Designing a minibinder against a CBS domain-containing protein

This site on a CBS domain-containing protein poses a mixed chemical problem. Leucine, isoleucine and tyrosine side chains on its helices offer nonpolar surface to bury, while nearby loops carry acids, bases and backbone groups that need water or a polar partner. A binder has to cover the first kind of surface without stranding the second.

Target sequence: MNAKEKVIKVNEVMTPEVKTIDGLATVAEAIQSMKEKKYGALIVDRRDEHDEYGFITVQGIARHVIENNLSPERVHVYEVMNKPVLSVRPDMNIRYAIRLLEQIDHGRALVIKDGKAVGIVTMYDMVIHYMDSNA

Starting minibinder, 73 residues: MSEELEALAERVLKMLMSLDGIEEEEAEGLMYALVRYEYYKNFSPDGVDENPEFKELLKRVKELYKEEKAAAQ

Backbone model:
């Protein structure tokens, strides 16, 4: 019989407490926040409890604002954010989170607990922290 | 259920079936995450979880998944 598999959950490897930004903020404000925390992405907050979270990423800003020679001070976060985003629960086995990310060709997922964003998990996180777990 | 929604259910089922080795107790969570993402991507609704069309889609994908797993037995 096979040995019991190592089980590592999303919440063991995720980046918790990722900074949020309002969708009505400017891209300039998003860039400033990314610089202060050295993040490549921010969670875009919901307008209300019936809305969905989004991601604003360095790549999205580069493609949609800078490449098009737009002013970051005049473009809002909601105009260039990624939405929808894959949402996973904190207790999901990372093996399945990896498979879901591959299916949708994305490198990160939002971690949601009780309808509230609690972190971001990336392919990088799941690989790099795999050997650090005491599971 | 609309032809468009049925086509989406079939695409999501194909994605789910490609995820080999899923324990039955994990399947519903994965199904929910993927169906929710795909539905929003295609329709951009307000209040996804309260949306009747989403609930119908999720139910349909659950039915198809159970049928496909049973047929594979």
């Amino acid at each position: 019989m096979n040995a019991k598999e190592k089980v590592i959950k999303v919440n063991e490897v995720m980046t918790p407490e990722v900074k949020t930004i309002d969708g009505l903020a400017t891209v300039a404000e998003a860039i400033q926040s990314m610089k202060e925390k050295k993040y490549g992405a921010l969670i875009v907050d919901r307008r209300d409890e019936h809305d969905e979270y989004g991601f604003i990423t360095v790549q999205g800003i580069a493609r949609h604002v800078i490449e098009n020679n737009l002013s970051p001070e005049r473009v809002h976060v909601y105009e260039v954010m990624n939405k929808p985003v894959l949402s996973v629960r904190p207790d999901m086995n990372i093996r399945y989170a990896i498979r879901l990310l591959e299916q949708i060709d994305h490198g990160r997922a939002l971690v949601i607990k009780d309808g509230k964003a609690v972190g971001i998990v990336t392919m990088y996180d799941m690989v790099i922290h795999y050997m650090d777990s005491n599971a | 259920m609309s032809e468009e929604l049925e086509a989406l259910a079939e695409r999501v089922l194909k994605m789910l079936m490609s995820l080999d080795g899923i324990e039955e107790e994990e399947a519903e969570g994965l199904m929910y995450a993927l169906v929710r993402y795909e539905y929003y991507k295609n329709f951009s609704p307000d209040g996804v979880d309260e949306n009747p069309e989403f609930k119908e889609l999720l139910k349909r994908v659950k039915e198809l998944y159970k049928e496909e797993k049973a047929a594979a037995q």

All structures and outcomes here are computed rather than measured, so experiments could tell a different story.

At the start, the binder's first helix lies against target Arg99 and Gln103. A short loop leads into the second helix, which runs from target Tyr96 and Leu100 toward Pro84, and the following loop meets target His50 and Glu52. Each trial makes one or more swaps in the current lead, the best design so far.

1. What happens with E26D + G47R, which shortens an acid in the second helix and puts arginine in the following loop? Result: predicted binding is reduced, and the starting design remains the current lead. Binder Asp26 still rests against target Tyr96. Binder Arg47 lies against target His50 but lacks the backbone-to-backbone hydrogen bond that glycine makes there. That loss is a plausible cost, although the two swaps cannot be separated.

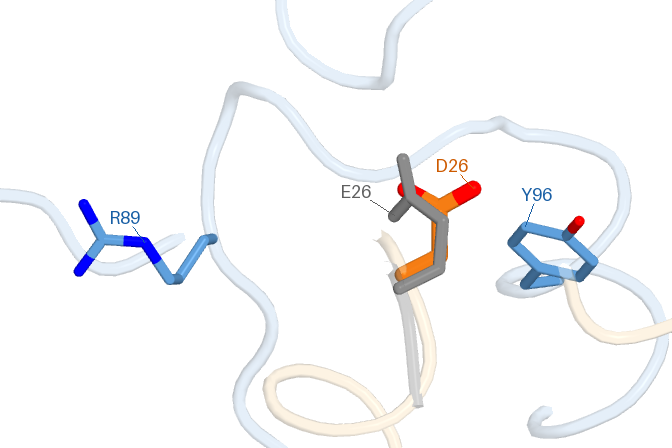
E26D beside target Arg89 and Tyr96, with the old side chain in gray, the new one in orange and target residues in blue. Throughout, dashed lines are the polar contacts of just the one model drawn; the text goes by what most predictions agree on, which may be fewer bonds.

2. How does S18N + A33V, one swap in each helix, fare? Result: it scores about level with the current lead and is not kept. Binder Asn18 gives up serine's hydrogen bond to target Gln103, while Val33, like alanine, only grazes target Leu86, Ser87 and Leu100. Gains elsewhere, including a backbone hydrogen bond from binder Met15 to target Gln103, may offset the losses.

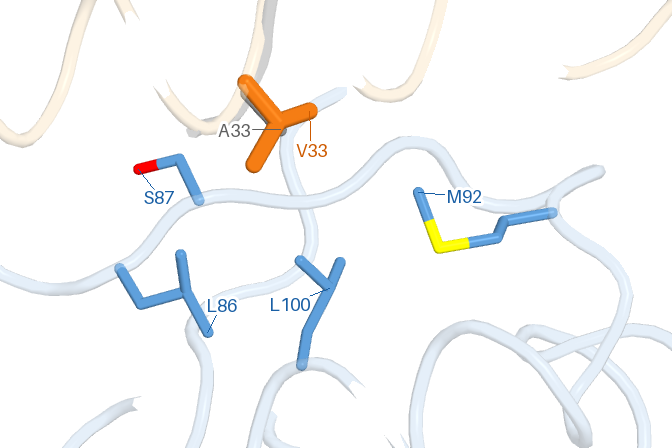
A33V with target Leu86, Ser87, Met92 and Leu100.

3. Does L19I, which moves a side-chain branch closer to the backbone of the first helix, make a difference? Result: predicted binding is essentially unchanged, so leucine stays. Binder Leu19 reaches target Arg99 and Gln103, whereas isoleucine retains only Arg99. The lost contact seems to matter little here.

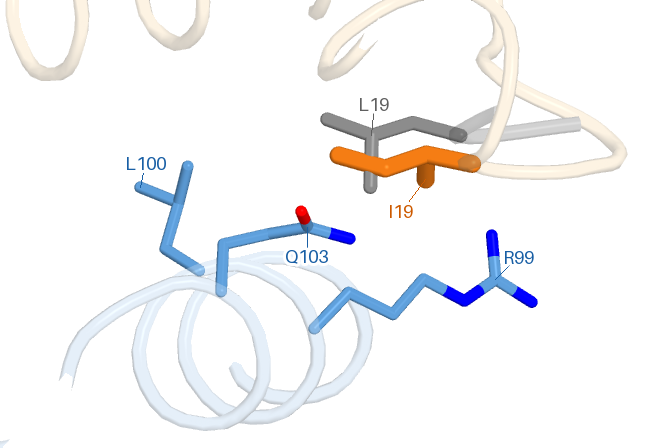
L19I near target Arg99, Leu100 and Gln103.

4. What does an aromatic ring in the first helix do, through M15Y? Result: the swap is disfavored by the calculation and dropped. Binder Met15 touches target Gln103, and tyrosine extends that reach to Arg99 and Leu100. However, hydrogen bonds from binder Ser18 to target Gln103 and from binder Gly21 to target Tyr96 disappear. Accommodating the ring may disturb more than it adds.

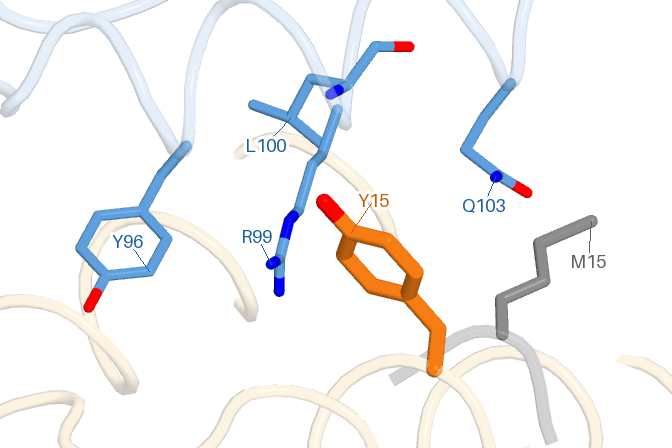
M15Y with target Tyr96, Arg99, Leu100 and Gln103.

5. What comes of L19M + D46R, a flexible side chain in the first helix and a charge reversal in the later loop? Result: predicted binding is improved, and this becomes the current lead. Binder Met19 keeps leucine's contacts with target Arg99 and Gln103. Where binder Asp46 only brushes target His50, arginine settles against it and forms a salt bridge with target Asp48. Complementing that acidic loop is an appealing explanation, but neither swap is tested alone.

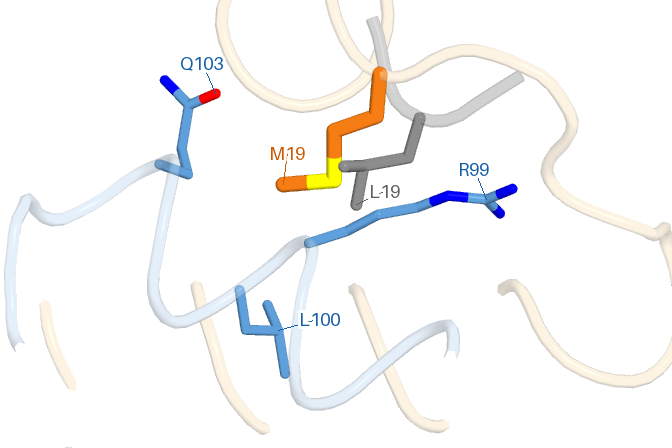
L19M beside target Arg99, Leu100 and Gln103.

6. How does the second helix respond to a smaller nonpolar residue, L30V? Result: the variant scores above the current lead and replaces it. Binder Val30 contacts target Tyr96 and Leu100 just as leucine does, and binder Ile22 now also meets that tyrosine. The shorter side chain may give the neighboring loop room to close against the ring.

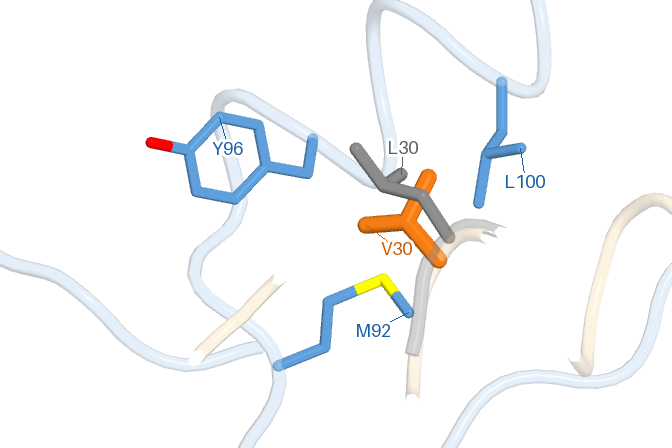
L30V with target Met92, Tyr96 and Leu100.

7. What about R36F, exchanging a charge for a ring in the second helix? Result: the swap is expected to hurt, and arginine stays. Binder Arg36 forms a salt bridge with target Glu52. Phenylalanine still touches the glutamate but offers neither a countercharge nor a hydrogen bond, which probably explains the penalty.

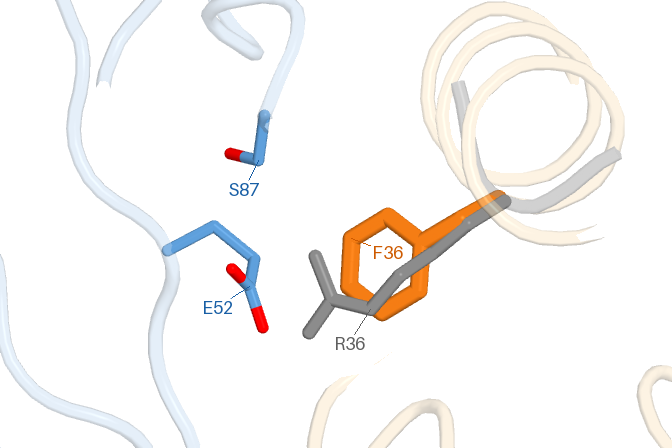
R36F near target Glu52 and Ser87.

8. What does G21P do in the loop between the helices? Result: it is favored by the calculation and joins the current lead. The backbone hydrogen bond at binder position 21 switches from target Tyr96 to Arg99, which loses its bond to binder Asp20. Binder Glu23 also gains a salt bridge with target Arg95. Proline allows far fewer backbone shapes than glycine, so it may hold the loop in a useful arrangement.

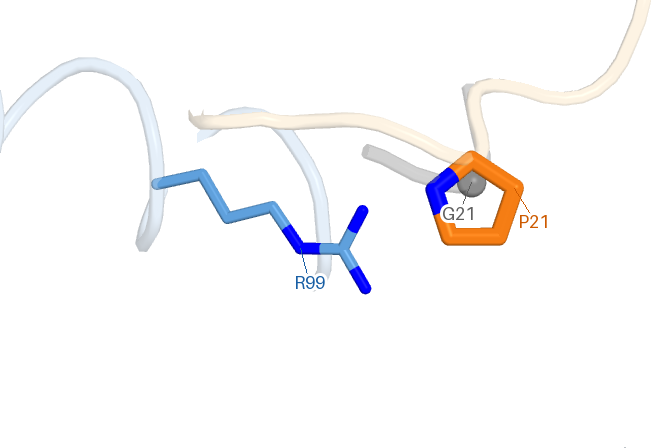
G21P beside target Arg99.

9. How does E26P + G47A fare, with proline early in the second helix and alanine in the later loop? Result: predicted binding is greatly reduced, and both swaps are discarded. Binder Glu26 lies against target Asn93 and Tyr96 and hydrogen-bonds to the Asn93 backbone, while proline makes no lasting contact. Nearby, binder Met19 and Glu23 lose backbone hydrogen bonds to the target. Binder Ala47 preserves the bond to target His50, so suspicion falls on the proline, without proof.

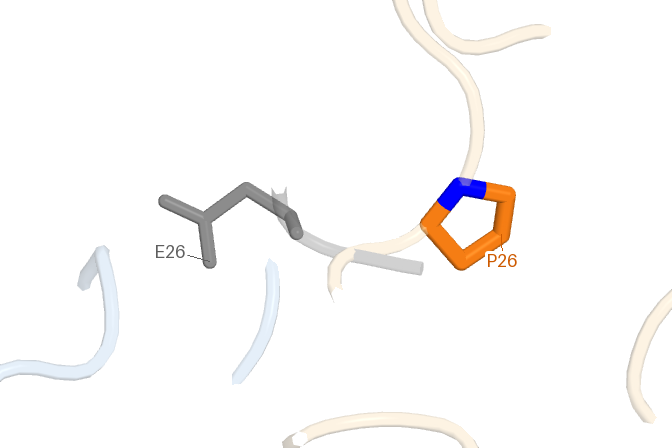
E26P, with the old binder laid onto the new pose and no target residue close enough to draw.

10. What does R36F do now that the binder carries Pro21? Result: it again scores below the current lead and is dropped. The salt bridge to target Glu52 gives way to simple contact, and this time binder Lys41 and Val48 also lose their hold on target Pro84 and Glu52, respectively. The repeat strengthens the case for a charge pair here.

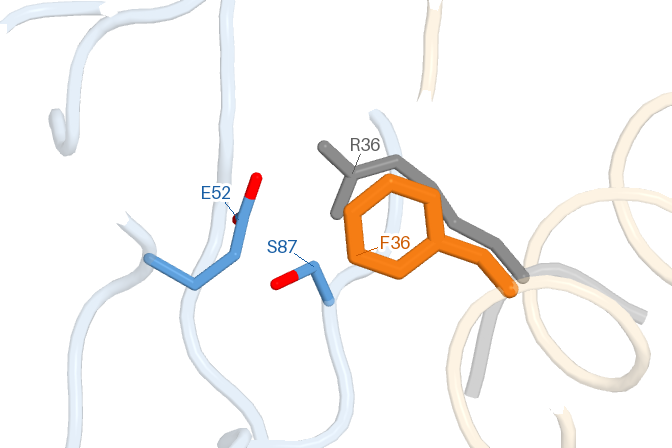
R36F with target Glu52 and Ser87.

11. What is the effect of Y37F, which removes a hydroxyl from the second helix? Result: predicted binding is about the same, and tyrosine is retained. Binder Phe37 loses the hydrogen bond to target His106 but still nestles among target Pro84, Val85, Leu86, Ile104 and His106. In this largely nonpolar patch, the ring appears to matter more than its hydroxyl.

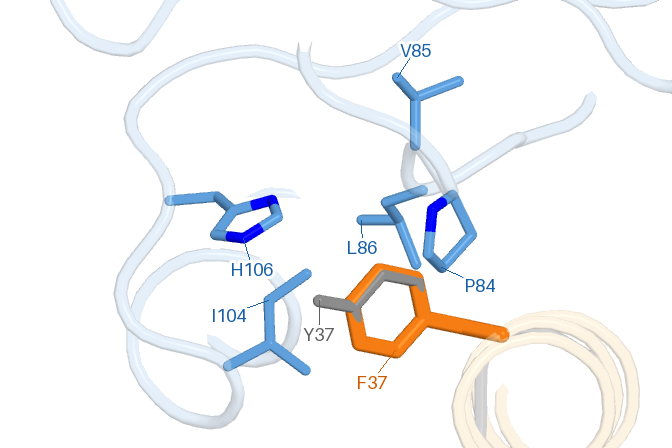
Y37F among target Pro84, Val85, Leu86, Ile104 and His106.

12. Does S44N, a polar exchange in the later loop, change anything? Result: the calculation has no clear preference, so the current lead stands. Neither serine nor asparagine makes a persistent contact with the target, which fits the neutral outcome.

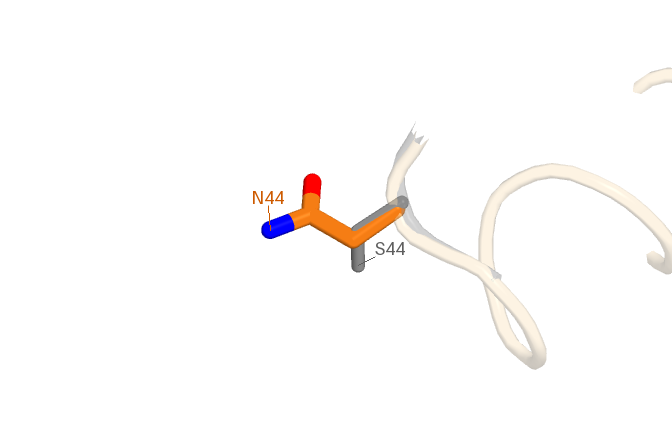
S44N, with no target residue near enough to be drawn.

13. What happens when Y40Q replaces a ring in the second helix with an amide? Result: the variant scores roughly even with the current lead and is not adopted. Binder Tyr40 spans target Glu52, Lys83 and Pro84. Glutamine lets go of the lysine but reaches the other two, so an aromatic ring seems optional here.

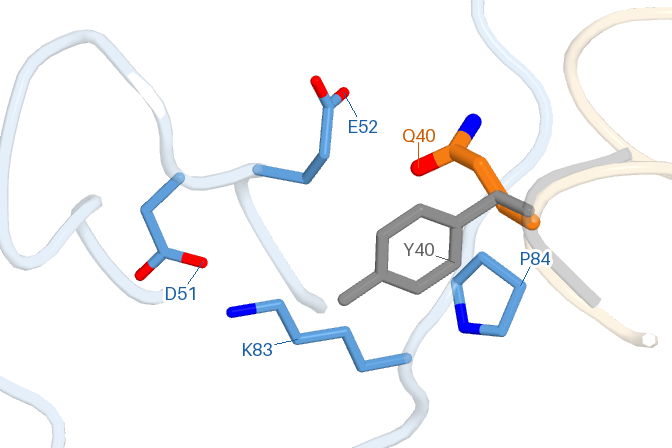
Y40Q near target Asp51, Glu52, Lys83 and Pro84.

14. What if Y40G removes that side chain altogether? Result: this swap is expected to hurt, and tyrosine stays. Binder Gly40 scarcely reaches target Pro84, and new contacts from binder Pro45 to target Glu52 and Lys83 evidently do not compensate. Alongside the glutamine result, this suggests that the position needs some bulk, though glycine may also loosen the helix.

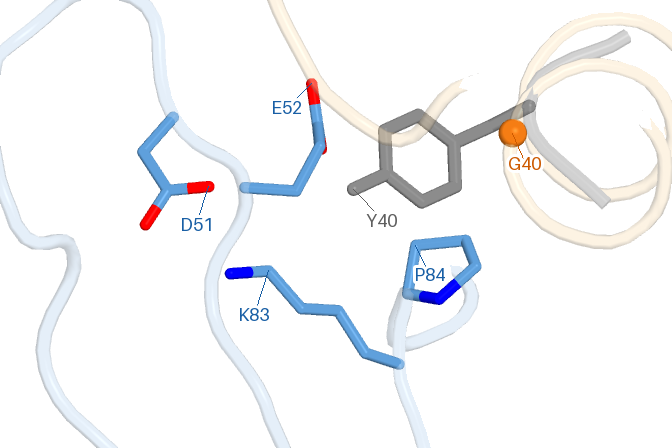
Y40G with target Asp51, Glu52, Lys83 and Pro84.

15. How does K41R, one base for another in the second helix, compare? Result: predicted binding is effectively unchanged, and lysine remains. Both side chains lean on target Pro84 without forming a salt bridge, so arginine's larger charged group seems to have little to add.

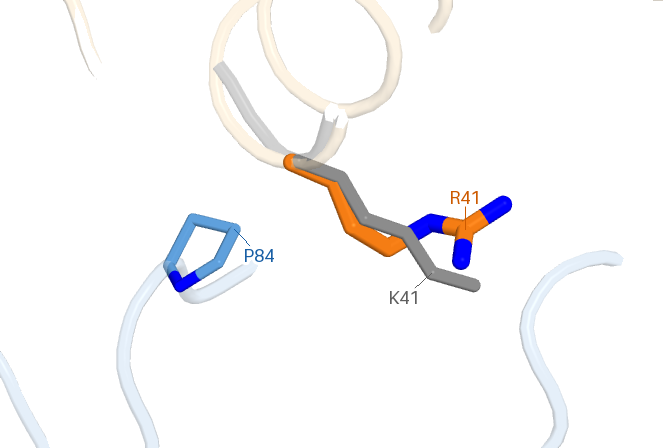
K41R beside target Pro84.

16. What follows from E23Q + E26M, which removes two acids around the start of the second helix? Result: the pair is disfavored by the calculation and set aside. Binder Gln23 escapes a like-charge encounter with target Glu5 but forfeits the salt bridge to target Arg95. Binder Met26 keeps target Tyr96 while losing both contact and hydrogen bonding with Asn93. Either loss could outweigh the relieved repulsion.

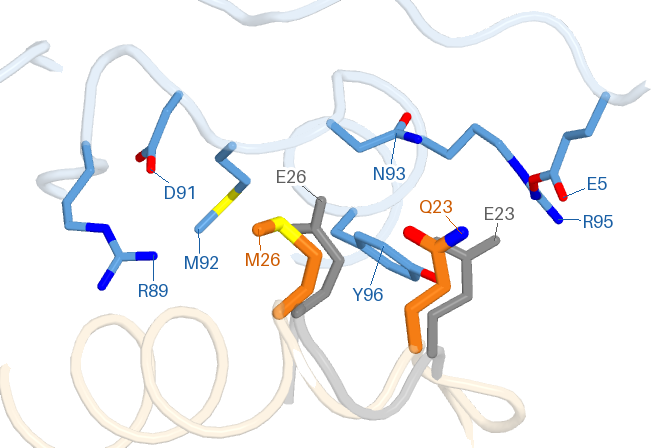
E23Q + E26M with target residues including Glu5, Asn93, Arg95 and Tyr96.

17. Where does P21I + L34A land, altering the connecting loop and trimming the second helix? Result: it scores about level with the current lead, which is kept. Binder Ala34 nearly loses touch with target Leu100. Binder Ile21 trades the backbone bond to target Arg99 for contact with Tyr96, and neighboring binder residues regroup around that ring, with Glu23 losing its salt bridge. Gains and losses may cancel, so neither swap is shown to be neutral alone.

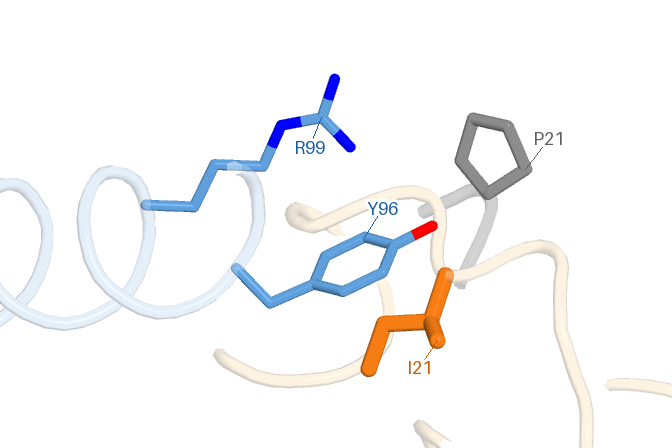
P21I near target Tyr96 and Arg99.

18. What does Y37P do within the second helix? Result: the variant scores far below the current lead and is rejected. Binder Tyr37 covers target Pro84, Val85, Leu86, Ile104 and His106, but the proline variant cannot be placed reliably, so there are no new contacts to interpret. Proline removes the ring and tends to break helices, and either effect could be responsible.

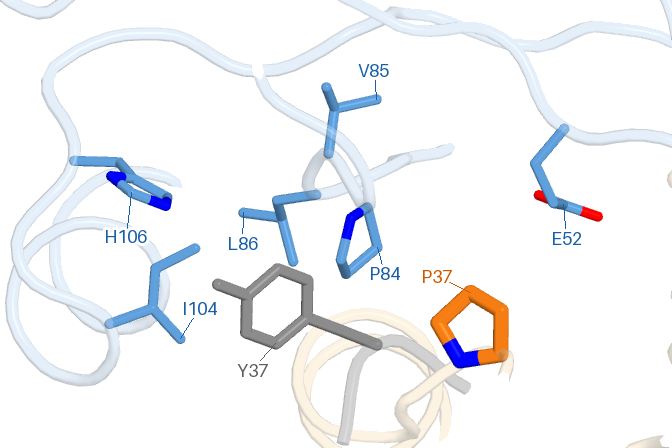
Y37P laid onto the earlier design's pose, with target Glu52, Pro84, Val85, Leu86, Ile104 and His106.

19. How does P21N + V30I fare, with a polar loop residue and a slightly larger side chain in the second helix? Result: predicted binding is reduced, and neither swap is kept. Binder Ile30 touches target Tyr96 and Leu100, as valine does. Binder positions 19 and 21 lose their backbone bonds to target Arg99, and binder Glu23 loses its bridge to target Arg95. A looser loop or crowding at position 30 could each contribute.

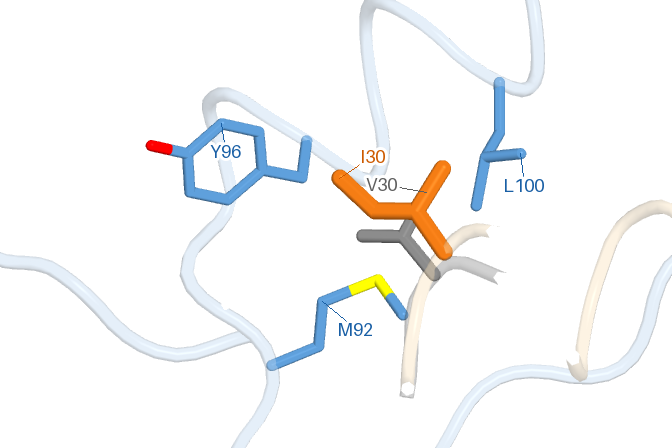
V30I with target Met92, Tyr96 and Leu100.

The best design overall comes from trial 8 and carries L19M + G21P + L30V + D46R. Its predicted binding is greatly improved over the start, and its interface is modelled with confidence.

Final sequence: MSEELEALAERVLKMLMSMDPIEEEEAEGVMYALVRYEYYKNFSPRGVDENPEFKELLKRVKELYKEEKAAAQ

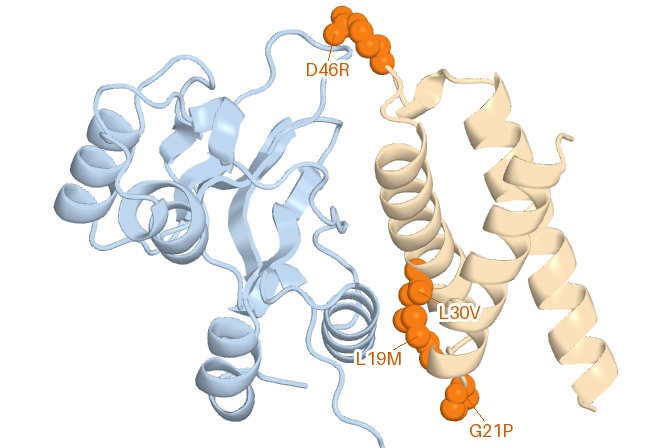
The whole final complex, with the target in pale blue, the binder in pale orange and side chains that differ from the start as orange spheres.

What does this target want from a binder? On its nonpolar surfaces, the predictions favor an aromatic ring at binder position 37, either tyrosine or phenylalanine, and a compact valine at 30 against target Tyr96 and Leu100. Binder position 40 appears to need enough side chain to reach target Glu52 and Pro84, which tyrosine and glutamine both supply. Methionines at binder positions 15 and 19 cover the area around target Gln103.

On the polar surfaces, the predictions favor matched charges and intact backbone hydrogen bonds. Binder Arg36 opposite target Glu52 is the clearest case. Support for binder Arg46 near target Asp48, binder Gly47 against target His50, and the binder glutamates at 23 and 26 comes only from paired swaps. Proline is preferred to glycine at loop position 21, but designs with proline in the second helix, at 26 or 37, are strongly disfavored. The calculation also argues against tyrosine at 15, phenylalanine at 36 and glycine at 40.